# Interface mutations in a nanobody designed against a bacterial PTS EIIB protein

The target was a bacterial protein containing a type-4 EIIB domain of the phosphotransferase system (PTS). Its modelled binding site comprised a β-strand with neighbouring helices and loops.

Target sequence: MSVVLARIDNRLIHGQVLEAWVPHTQADCIVVASDKVAGEPLRRAVMTASVPKNIKLVIGGLTELAELVRQGMFAGRRVLLLFETSADALQGHRLGLPFDRLNLGNMHAGAGKLRCSCTISLDDDDIVNLRRLEEEQGVKIVSQCIPADRERPWRKLVQTGA

Starting nanobody (VHH) sequence: QVQLQESGGGLVQAGDSLRLSCTTSGSTFSDYDFGWFRQAPGEEREFGASITDEGYTLYADSVKGRFTISRDNAKNTVYLQMNSLKAEDTAVYYCAADRGFVSRILRAFAYWGQGTQVTVSS

Computed backbone of the complex, before any changes:
């Protein structure tokens, strides 16, 4: 298994992923790791319809996906791993989803969130979760909306505010 | 569309084995993930086992080591081999199917069979 991109994106599968990141990474498999989305048949059906047939799509809960990774389901695959939230990314890593880098894509704006660059807004829970991923789990966290953009360490986005 | 029909339920003694079958009609069987769920009297439906289109399996802890899910793409059939049955295994067993999905969550599957009763007497 090669996780060619692990990304938080609250839109999950959309144009930035399909038209920019998939070609850039040459991913042959997209994994959406979310207990919430795994329980929402309509959202799953929309994503299934949007992904080209030559790319395998797997949508599942965090525990189930971690078990399937251990069983070798993704052996030999170039996996683009998507999380909807920072909490899902933290829990997924704790359960053994194998990524050492995390890309911040679209993250929802809301009350109390800092307006960062691109489409990134972080709230206090996001900052706690990302700090735990970095400091406790050793994950390198960067912001890069599309491959053409410059990578930025996530802490510099918080320092500059929005 | 896919339609699912379970069979093989019945009354057995504790310690016995039983094999459930789930046959499909309609759409292409090989594209689907399948699951077996069960519902005991007065309980909510719970996950038992699942198998992906590529043959990877997941099991509930309560059945792991005793139950085996398998599939035969040539016969469009999914099986649940149940060994060392216990009274606690008494339930209606449901076959379920969906594409490209892996979850133990009850409402994750789009298609469901009518169920087959398994009763284990002690």
């Amino acid at each position: 298994m090669s996780v060619v991109l692990a990304r938080i994106d609250n839109r999950l599968i959309h144009g930035q992923v399909l038209e920019a990141w998939v070609p850039h990474t040459q991913a042959d498999c997209i994994v959406v790791a979310s207990d919430k989305v795994a329980g929402e048949p309509l959202r799953r059906a929309v994503m299934t319809a949007s992904v080209p047939k030559n790319i395998k799509l797997v949508i599942g809960g965090l525990t189930e996906l971690a078990e399937l990774v251990r069983q070798g389901m993704f052996a030999g695959r170039r996996v683009l791993l998507l999380f909807e939230t920072s909490a899902d990314a933290l829990q997924g890593h704790r359960l053994g989803l194998p990524f050492d880098r995390l890309n911040l894509g679209n993250m929802h704006a809301g009350a109390g969130k800092l307006r960062c660059s691109c489409t990134i807004s972080l709230d206090d829970d996001d900052i706690v979760n990302l700090r735990r991923l970095e400091e406790e789990q050793g994950v390198k966290i960067v912001s890069q909306c599309i491959p053409a953009d410059r990578e930025r360490p996530w802490r510099k986005l918080v320092q500059t505010g929005a | 569309q896919v339609q699912l029909q379970e069979s093989g339920g019945g009354l057995v003694q504790a310690g016995d084995s039983l094999r459930l079958s789930c046959t499909t009609s309609g759409s292409t069987f090989s594209d689907y993930d399948f699951g077996w769920f069960r519902q005991a009297p007065g309980e909510e439906r719970e996950f038992g086992a699942s198998i992906t289109d590529e043959g990877y399996t997941l099991y509930a802890d309560s059945v792991k080591g005793r139950f085996t899910i398998s599939r035969d793409n040539a016969k469009n059939t999914v099986y649940l081999q149940m060994n060392s049955l216990k009274a606690e295994d008494t339930a209606v067993y449901y076959c379920a199917a969906d594409r490209g999905f892996v979850s133990r969550i009850l409402r994750a599957f789009a298609y469901w069979g009518q169920g087959t009763q398994v009763t284990v007497s002690s």

All structures and outcomes described here were computed, and none was measured. Residues were numbered sequentially along each chain, not by an antibody scheme. Each variant was built on and compared with the current lead, initially the starting design.

## p.Asp53Glu/p.Leu58Val

In the binder's CDR2, Asp53 formed a salt bridge with target Lys56, and Leu58 lay against target Glu64, Glu67 and Leu68. According to the prediction, the variant bound worse than the starting design, which was kept. Glu53 only grazed Lys56 and Val58 reached only Leu68, although binder Phe101 gained contact with target Ile59. Either loss could have been responsible.

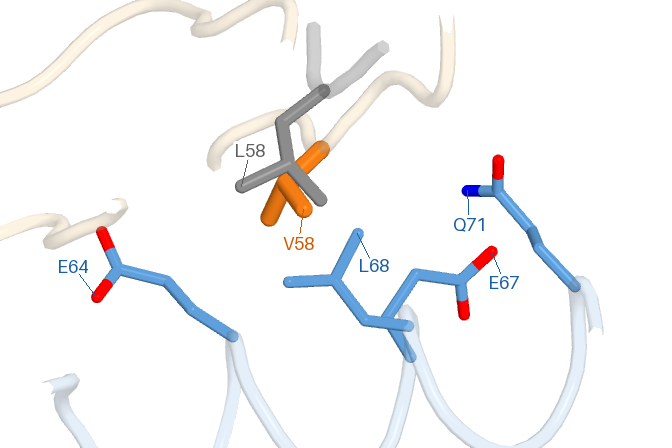
The p.Leu58Val site, with the old side chain in gray, the new one in orange and target Glu64, Glu67, Leu68 and Gln71 in blue. Dashes in these pictures mark polar contacts in a single prediction; a bond that most other predictions lack is treated as absent in the text.

## p.Tyr56Leu/p.Leu58Ser

Binder Tyr56 rested on target Gln71, Gly72 and Met73 and hydrogen-bonded to the Gly72 backbone, while Leu58 covered the adjacent target helix. The model suggested that replacing both left affinity far lower, and the pair was discarded. No reliable binding geometry emerged. Losing the aromatic ring and the helix packing together probably removed much of CDR2's hold.

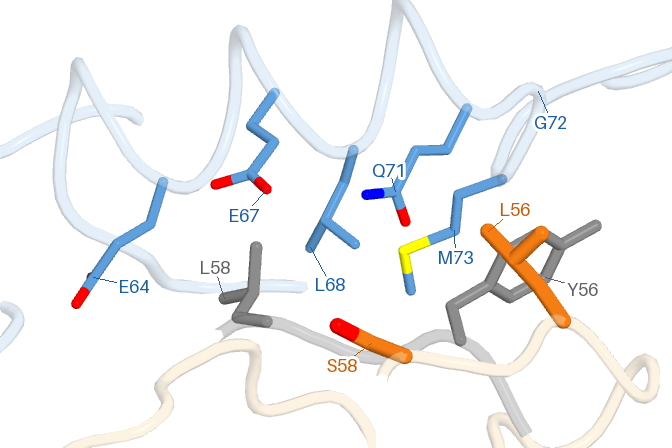
The p.Tyr56Leu/p.Leu58Ser sites with target Glu64, Glu67, Leu68, Gln71, Gly72 and Met73.

## p.Arg104Ser

In CDR3, binder Arg104 touched target Glu64, hydrogen-bonded to it through the backbone and formed a salt bridge with target Glu67. Against the current lead, predicted binding was stronger, and the mutation was carried forward. Ser104 gave up the salt bridge but kept the backbone bond and added a side-chain hydrogen bond to Glu64. A short hydroxyl side chain may have engaged this acidic helix at less entropic cost than flexible arginine.

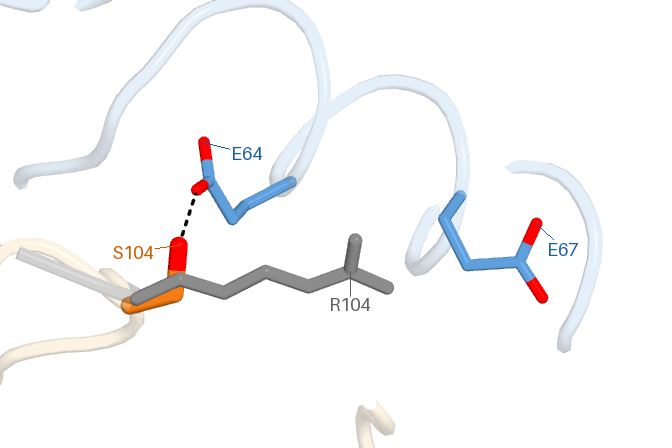
The p.Arg104Ser site beside target Glu64 and Glu67.

## p.Tyr56Glu/p.Ser103Thr

Binder Tyr56 covered target Gln71 to Met73, whereas Ser103 had only brushed target Ala38, Gly61 and Glu64. Once both mutations were introduced, the modelled interaction weakened sharply, and neither was kept. The nanobody could not be placed with confidence. A carboxylate was plausibly a poor substitute for a ring lying on methionine, although Thr103 may have contributed.

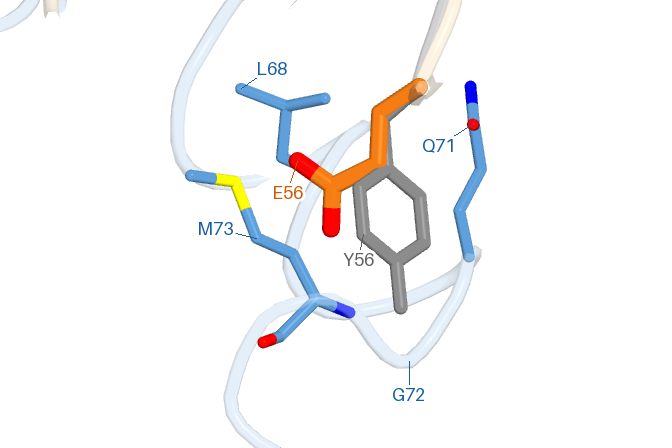
The p.Tyr56Glu mutation overlaid on the earlier design's pose, with target Leu68, Gln71, Gly72 and Met73.

## p.Phe101Val/p.Ala108Gly

Binder Phe101 lay against target Ala38 and Arg44, and the backbone of binder Ala108 hydrogen-bonded to Arg44. Applied to the current lead, the pair was predicted to favor binding and was adopted. Val101 still touched Arg44, and Gly108 kept the backbone bond. Binder Val102 gained a backbone hydrogen bond with target Gly61 and contact with Glu64, while binder Arg107 reached target Gly39. The smaller residues may together have let CDR3 settle closer.

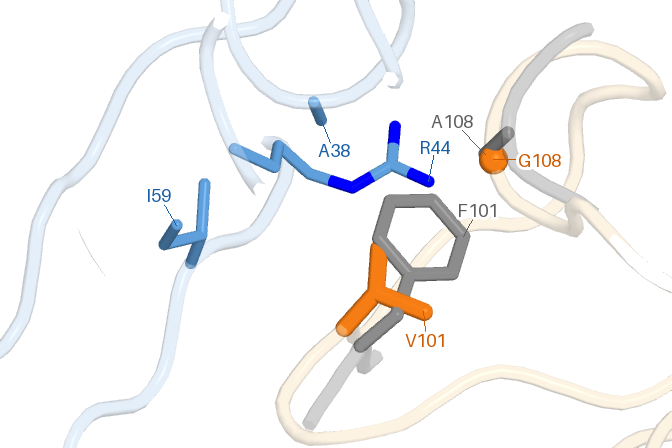
The p.Phe101Val/p.Ala108Gly sites with target Ala38, Arg44 and Ile59.

## p.Tyr56Gln/p.Val102Leu

Binder Tyr56 sat on target Gln71 to Met73. Binder Val102 paired its backbone with target Ile59 and Gly61 and touched Glu64 and Leu68. The variant was predicted to bind far worse than the current lead and was dropped. Without a dependable model of the complex, the cause remained uncertain: glutamine lacked the ring, and leucine may have crowded the backbone pairing.

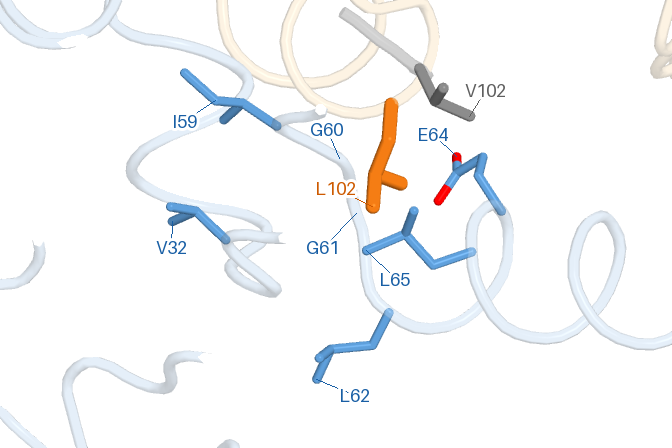
The p.Val102Leu mutation overlaid on the earlier design's pose, among target residues including Ile59, Gly61, Glu64 and Leu65.

## p.Thr52Asn/p.Tyr56Arg

Binder Thr52 and Tyr56 both contacted target Met73, with Tyr56 also engaging Gln71 and Gly72. The model put affinity far lower after these mutations, so the current lead stood. The binding orientation was unresolved. More polar side chains probably suited the nonpolar Met73 surface poorly.

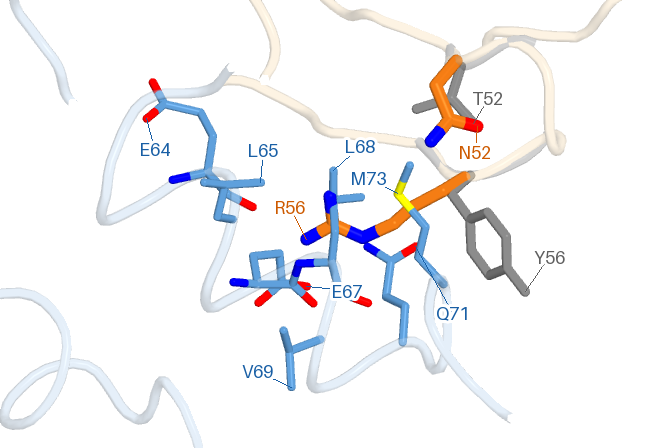
The p.Thr52Asn/p.Tyr56Arg mutations overlaid on the earlier design's pose, near target residues including Glu67, Leu68, Gln71 and Met73.

## p.Val101Ile/p.Ser104Gly

Binder Val101 touched target Arg44, and binder Ser104 both contacted and hydrogen-bonded to target Glu64. Relative to the current lead, computed binding was weaker, and the variant was set aside. Ile101 added contact with target Ile59, but Gly104 retained only the backbone bond. Binder Thr52, Asp53 and Val102 also lost their respective links to target Met73, Lys56 and Gly61. The missing hydroxyl, the bulkier isoleucine or both may have shifted the interface.

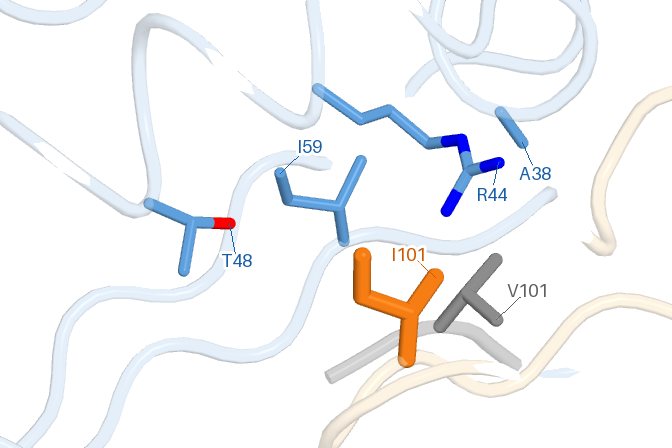
The p.Val101Ile site with target Ala38, Arg44, Thr48 and Ile59.

## p.Tyr56Asp/p.Gly100Thr

Binder Tyr56 lay across target Gln71 to Met73, and binder Gly100 paired its backbone with target Ile59. With both replaced, the predicted interaction weakened greatly, and the variant was rejected. No trustworthy arrangement of the complex was obtained. Every replacement of Tyr56 had ended this way, which suggested an anchoring role, although each had come with a second mutation.

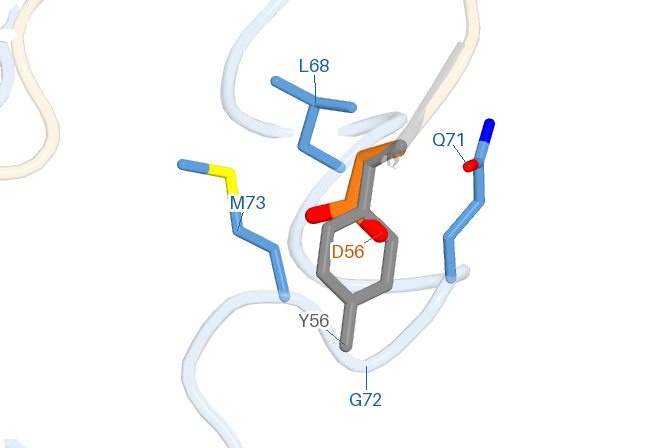
The p.Tyr56Asp mutation overlaid on the earlier design's pose, with target Leu68, Gln71, Gly72 and Met73.

## p.Leu58Val

Binder Leu58 spanned Glu64, Glu67 and Leu68 on the target helix. Applied alone to the current lead, valine strongly disfavored binding in the model and was not retained. Val58 touched only Leu68, and binder Ser104 lost its packing against Glu64, although binder Ile105 gained contact with target Asp35. Valine was apparently too short to cover the helix, so hydrophobic character alone did not suffice.

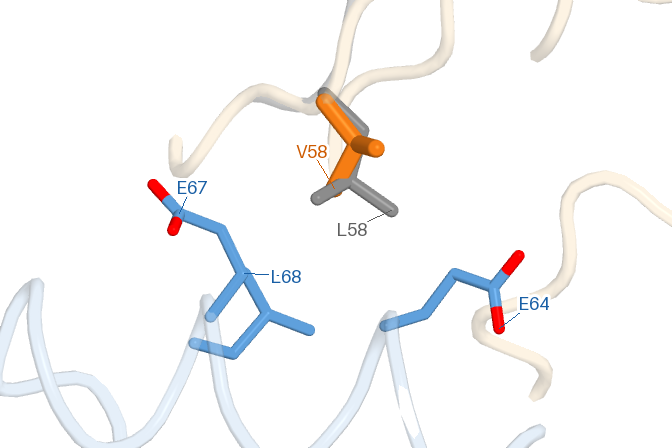
The p.Leu58Val site facing target Glu64, Glu67 and Leu68.

## p.Asp33Asn/p.Ile105Ser

Binder Asp33, in CDR1, had no persistent target contact, and Ile105, in CDR3, only skimmed target Gly39. According to the prediction, the variant bound better than the current lead, which it replaced. Neither Asn33 nor Ser105 contacted the target consistently, so the contacts did not explain the gain.

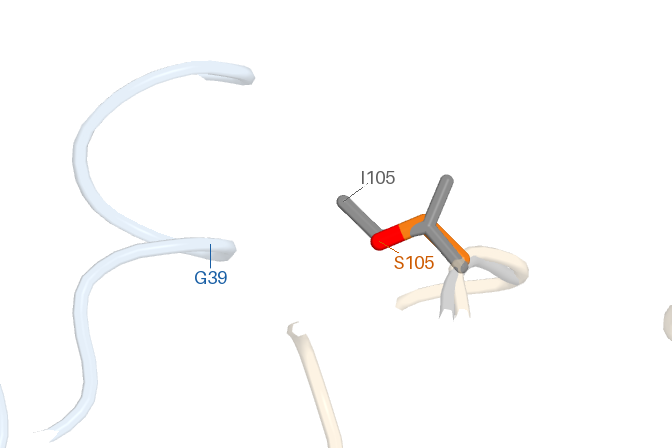
The p.Ile105Ser site with target Gly39.

## p.Asp98Val/p.Gly100Tyr

Binder Asp98 formed a salt bridge with target Arg44, while Gly100 offered only its backbone bond to target Ile59. The model suggested that the pair raised affinity, and both mutations were carried forward. Val98 scarcely reached Arg44, but Tyr100 kept the backbone bond and lay against target Thr48. Binder Thr52 and Val101 gained contact with target Leu68 and Ala38, respectively, and binder Glu54 regained a salt bridge with target Lys56. Broader packing may have outweighed the lost charge pair, although neither mutation was tested alone.

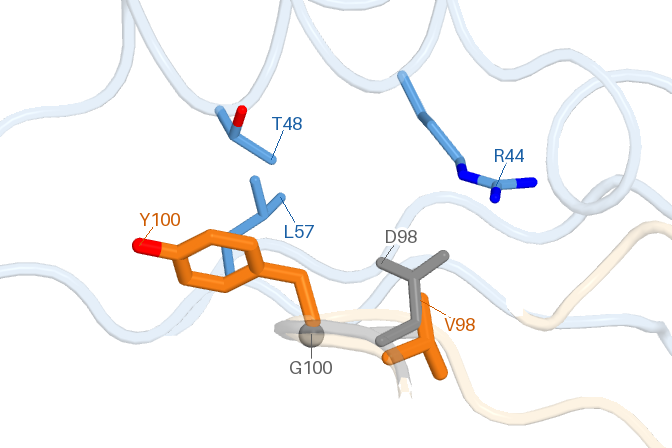
The p.Asp98Val/p.Gly100Tyr sites with target Arg44, Thr48 and Leu57.

## p.Glu54Trp

Binder Glu54 formed salt bridges with target Lys56 and Arg77. Compared with the current lead, predicted binding was about equivalent, and glutamate stayed. Trp54 lay against target Lys56, Met73 and Arg77, so its broad ring probably compensated for the lost electrostatic attraction.

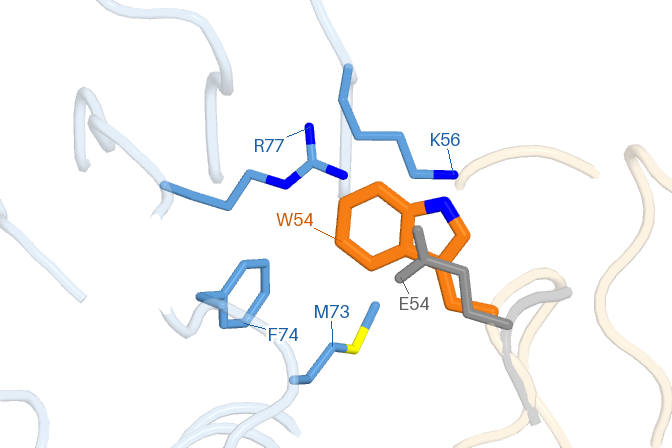
The p.Glu54Trp site with target Lys56, Met73, Phe74 and Arg77.

## p.Thr57Ile/p.Val101Glu

Binder Thr57 hydrogen-bonded through its backbone to target Gln71, and binder Val101 touched target Ala38 and Arg44. Once the pair was introduced, the modelled interaction weakened, and the current lead was kept. Ile57 preserved the backbone bond, and Glu101 touched Ala38 and formed a salt bridge with Arg44. However, binder Val102 and Arg107 lost their backbone bonds to target Gly61 and Arg44, and binder Thr52 left target Leu68. The new charge pair may have come at the expense of CDR3's fit.

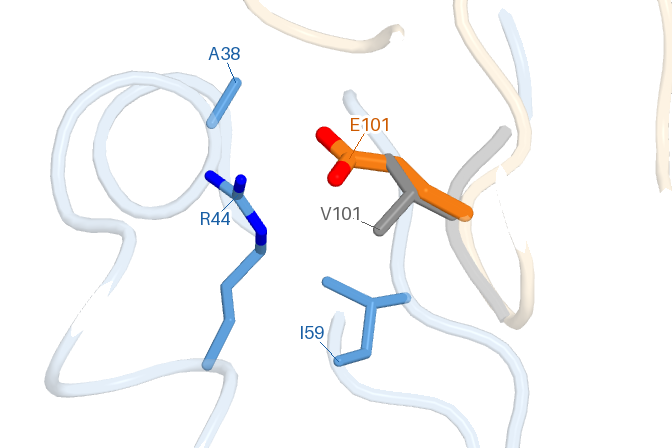
The p.Val101Glu site with target Ala38, Arg44 and Ile59.

## p.Tyr100Thr

Binder Tyr100 rested on target Thr48 and paired its backbone with Ile59. Threonine was predicted to be roughly binding-neutral, and tyrosine remained. Thr100 kept the backbone pairing, hydrogen-bonded to Thr48 and touched target Leu57 and Ile59, apparently an even exchange. This tolerance pointed to Asp56 as the likelier problem in p.Tyr56Asp/p.Gly100Thr, although the surrounding sequence had since changed.

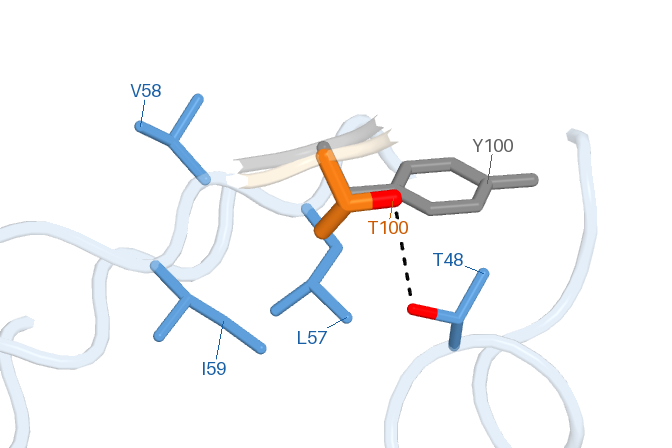
The p.Tyr100Thr site with target Thr48, Leu57, Val58 and Ile59.

## p.Thr57Ile/p.Tyr100Ile

Binder Thr57 and Tyr100 made backbone bonds to target Gln71 and Ile59, respectively, and Tyr100 also touched target Thr48. In the prediction, the variant bound about as well as the current lead, and it was not adopted. The backbone bonds persisted, and Ile100 contacted target Thr48, Leu57, Val58 and Ile59. Binder Thr52 lost contact with target Leu68, and binder Asp53 lost its salt bridge with target Lys56, possibly offsetting the added packing.

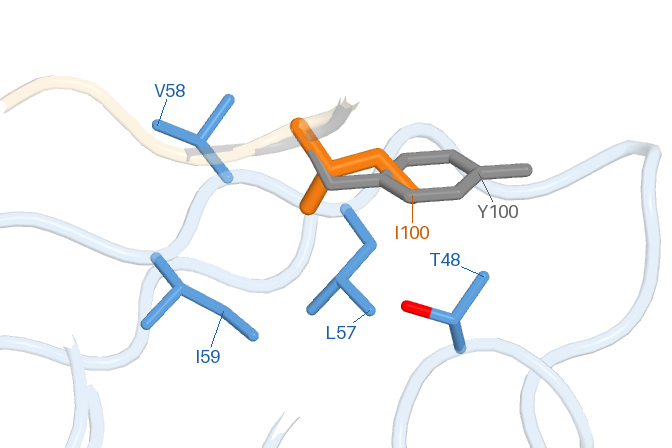
The p.Tyr100Ile site with target Thr48, Leu57, Val58 and Ile59.

## p.Ser103Lys/p.Gly108Trp

In the current lead, binder Ser103 made only marginal contact with target Glu64, as did binder Gly108 with target Ala38 and Arg44. The model suggested lower affinity for the pair, which was discarded. Lys103 formed a salt bridge with Glu64 and touched target Asp35 and Gly61. Trp108 hydrogen-bonded to the Ala38 backbone and covered target Ala38 and Gly39. Meanwhile, binder Val101 lost Ala38, and binder Arg107 lost Gly39 and its backbone bond to Arg44. The larger side chains may have displaced more useful contacts than they supplied.

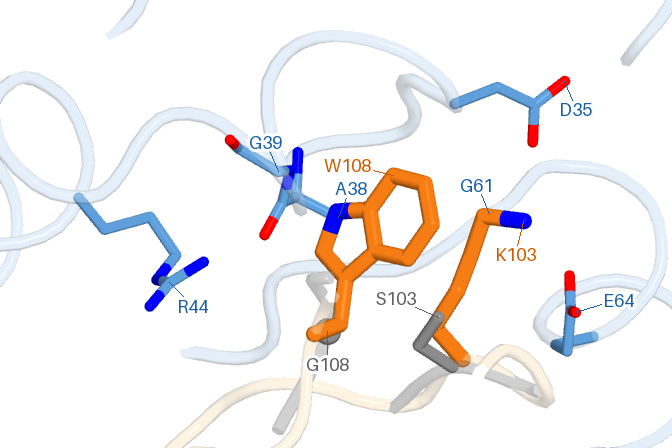
The p.Ser103Lys/p.Gly108Trp sites with target Asp35, Ala38, Gly39, Arg44, Gly61 and Glu64.

## The resulting design and the target's preferences

The best design overall carried p.Asp33Asn/p.Asp98Val/p.Gly100Tyr/p.Phe101Val/p.Arg104Ser/p.Ile105Ser/p.Ala108Gly. It was predicted to bind far better than the starting nanobody, and its interface was modelled with confidence.

Final sequence: QVQLQESGGGLVQAGDSLRLSCTTSGSTFSDYNFGWFRQAPGEEREFGASITDEGYTLYADSVKGRFTISRDNAKNTVYLQMNSLKAEDTAVYYCAAVRYVVSSSLRGFAYWGQGTQVTVSS

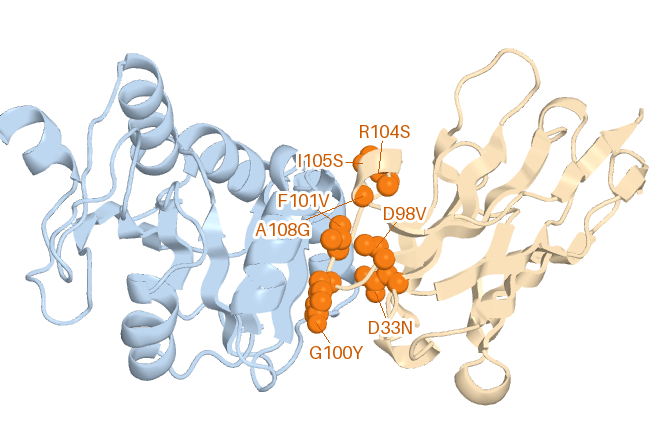
The whole final complex, with the target in pale blue, the binder in pale orange and side chains that differ from the start as orange spheres.

In the binder's CDR2, the predictions favored tyrosine at 56, lying over target Gln71 to Met73, and leucine at 58, long enough to span target Glu64, Glu67 and Leu68. The evidence for Leu58 included a single mutation, whereas that for Tyr56 came only from pairs. Binder Asp53 and Glu54 complemented the target's basic Lys56 and Arg77 patch, although tryptophan served about equally well at 54.

In CDR3, the predictions favored backbone pairing of binder residues 100 and 102 with target Ile59 and Gly61, a compact valine at 101, and serine at 104 to hydrogen-bond with target Glu64. Position 100 accepted tyrosine, threonine or isoleucine. Changes to avoid were replacing Tyr56, shortening Leu58 and, on the evidence of paired mutations, placing glutamate at 101, leucine at 102 or bulky residues at 103 and 108. New salt bridges did not improve predicted binding when existing backbone hydrogen bonds were lost alongside them.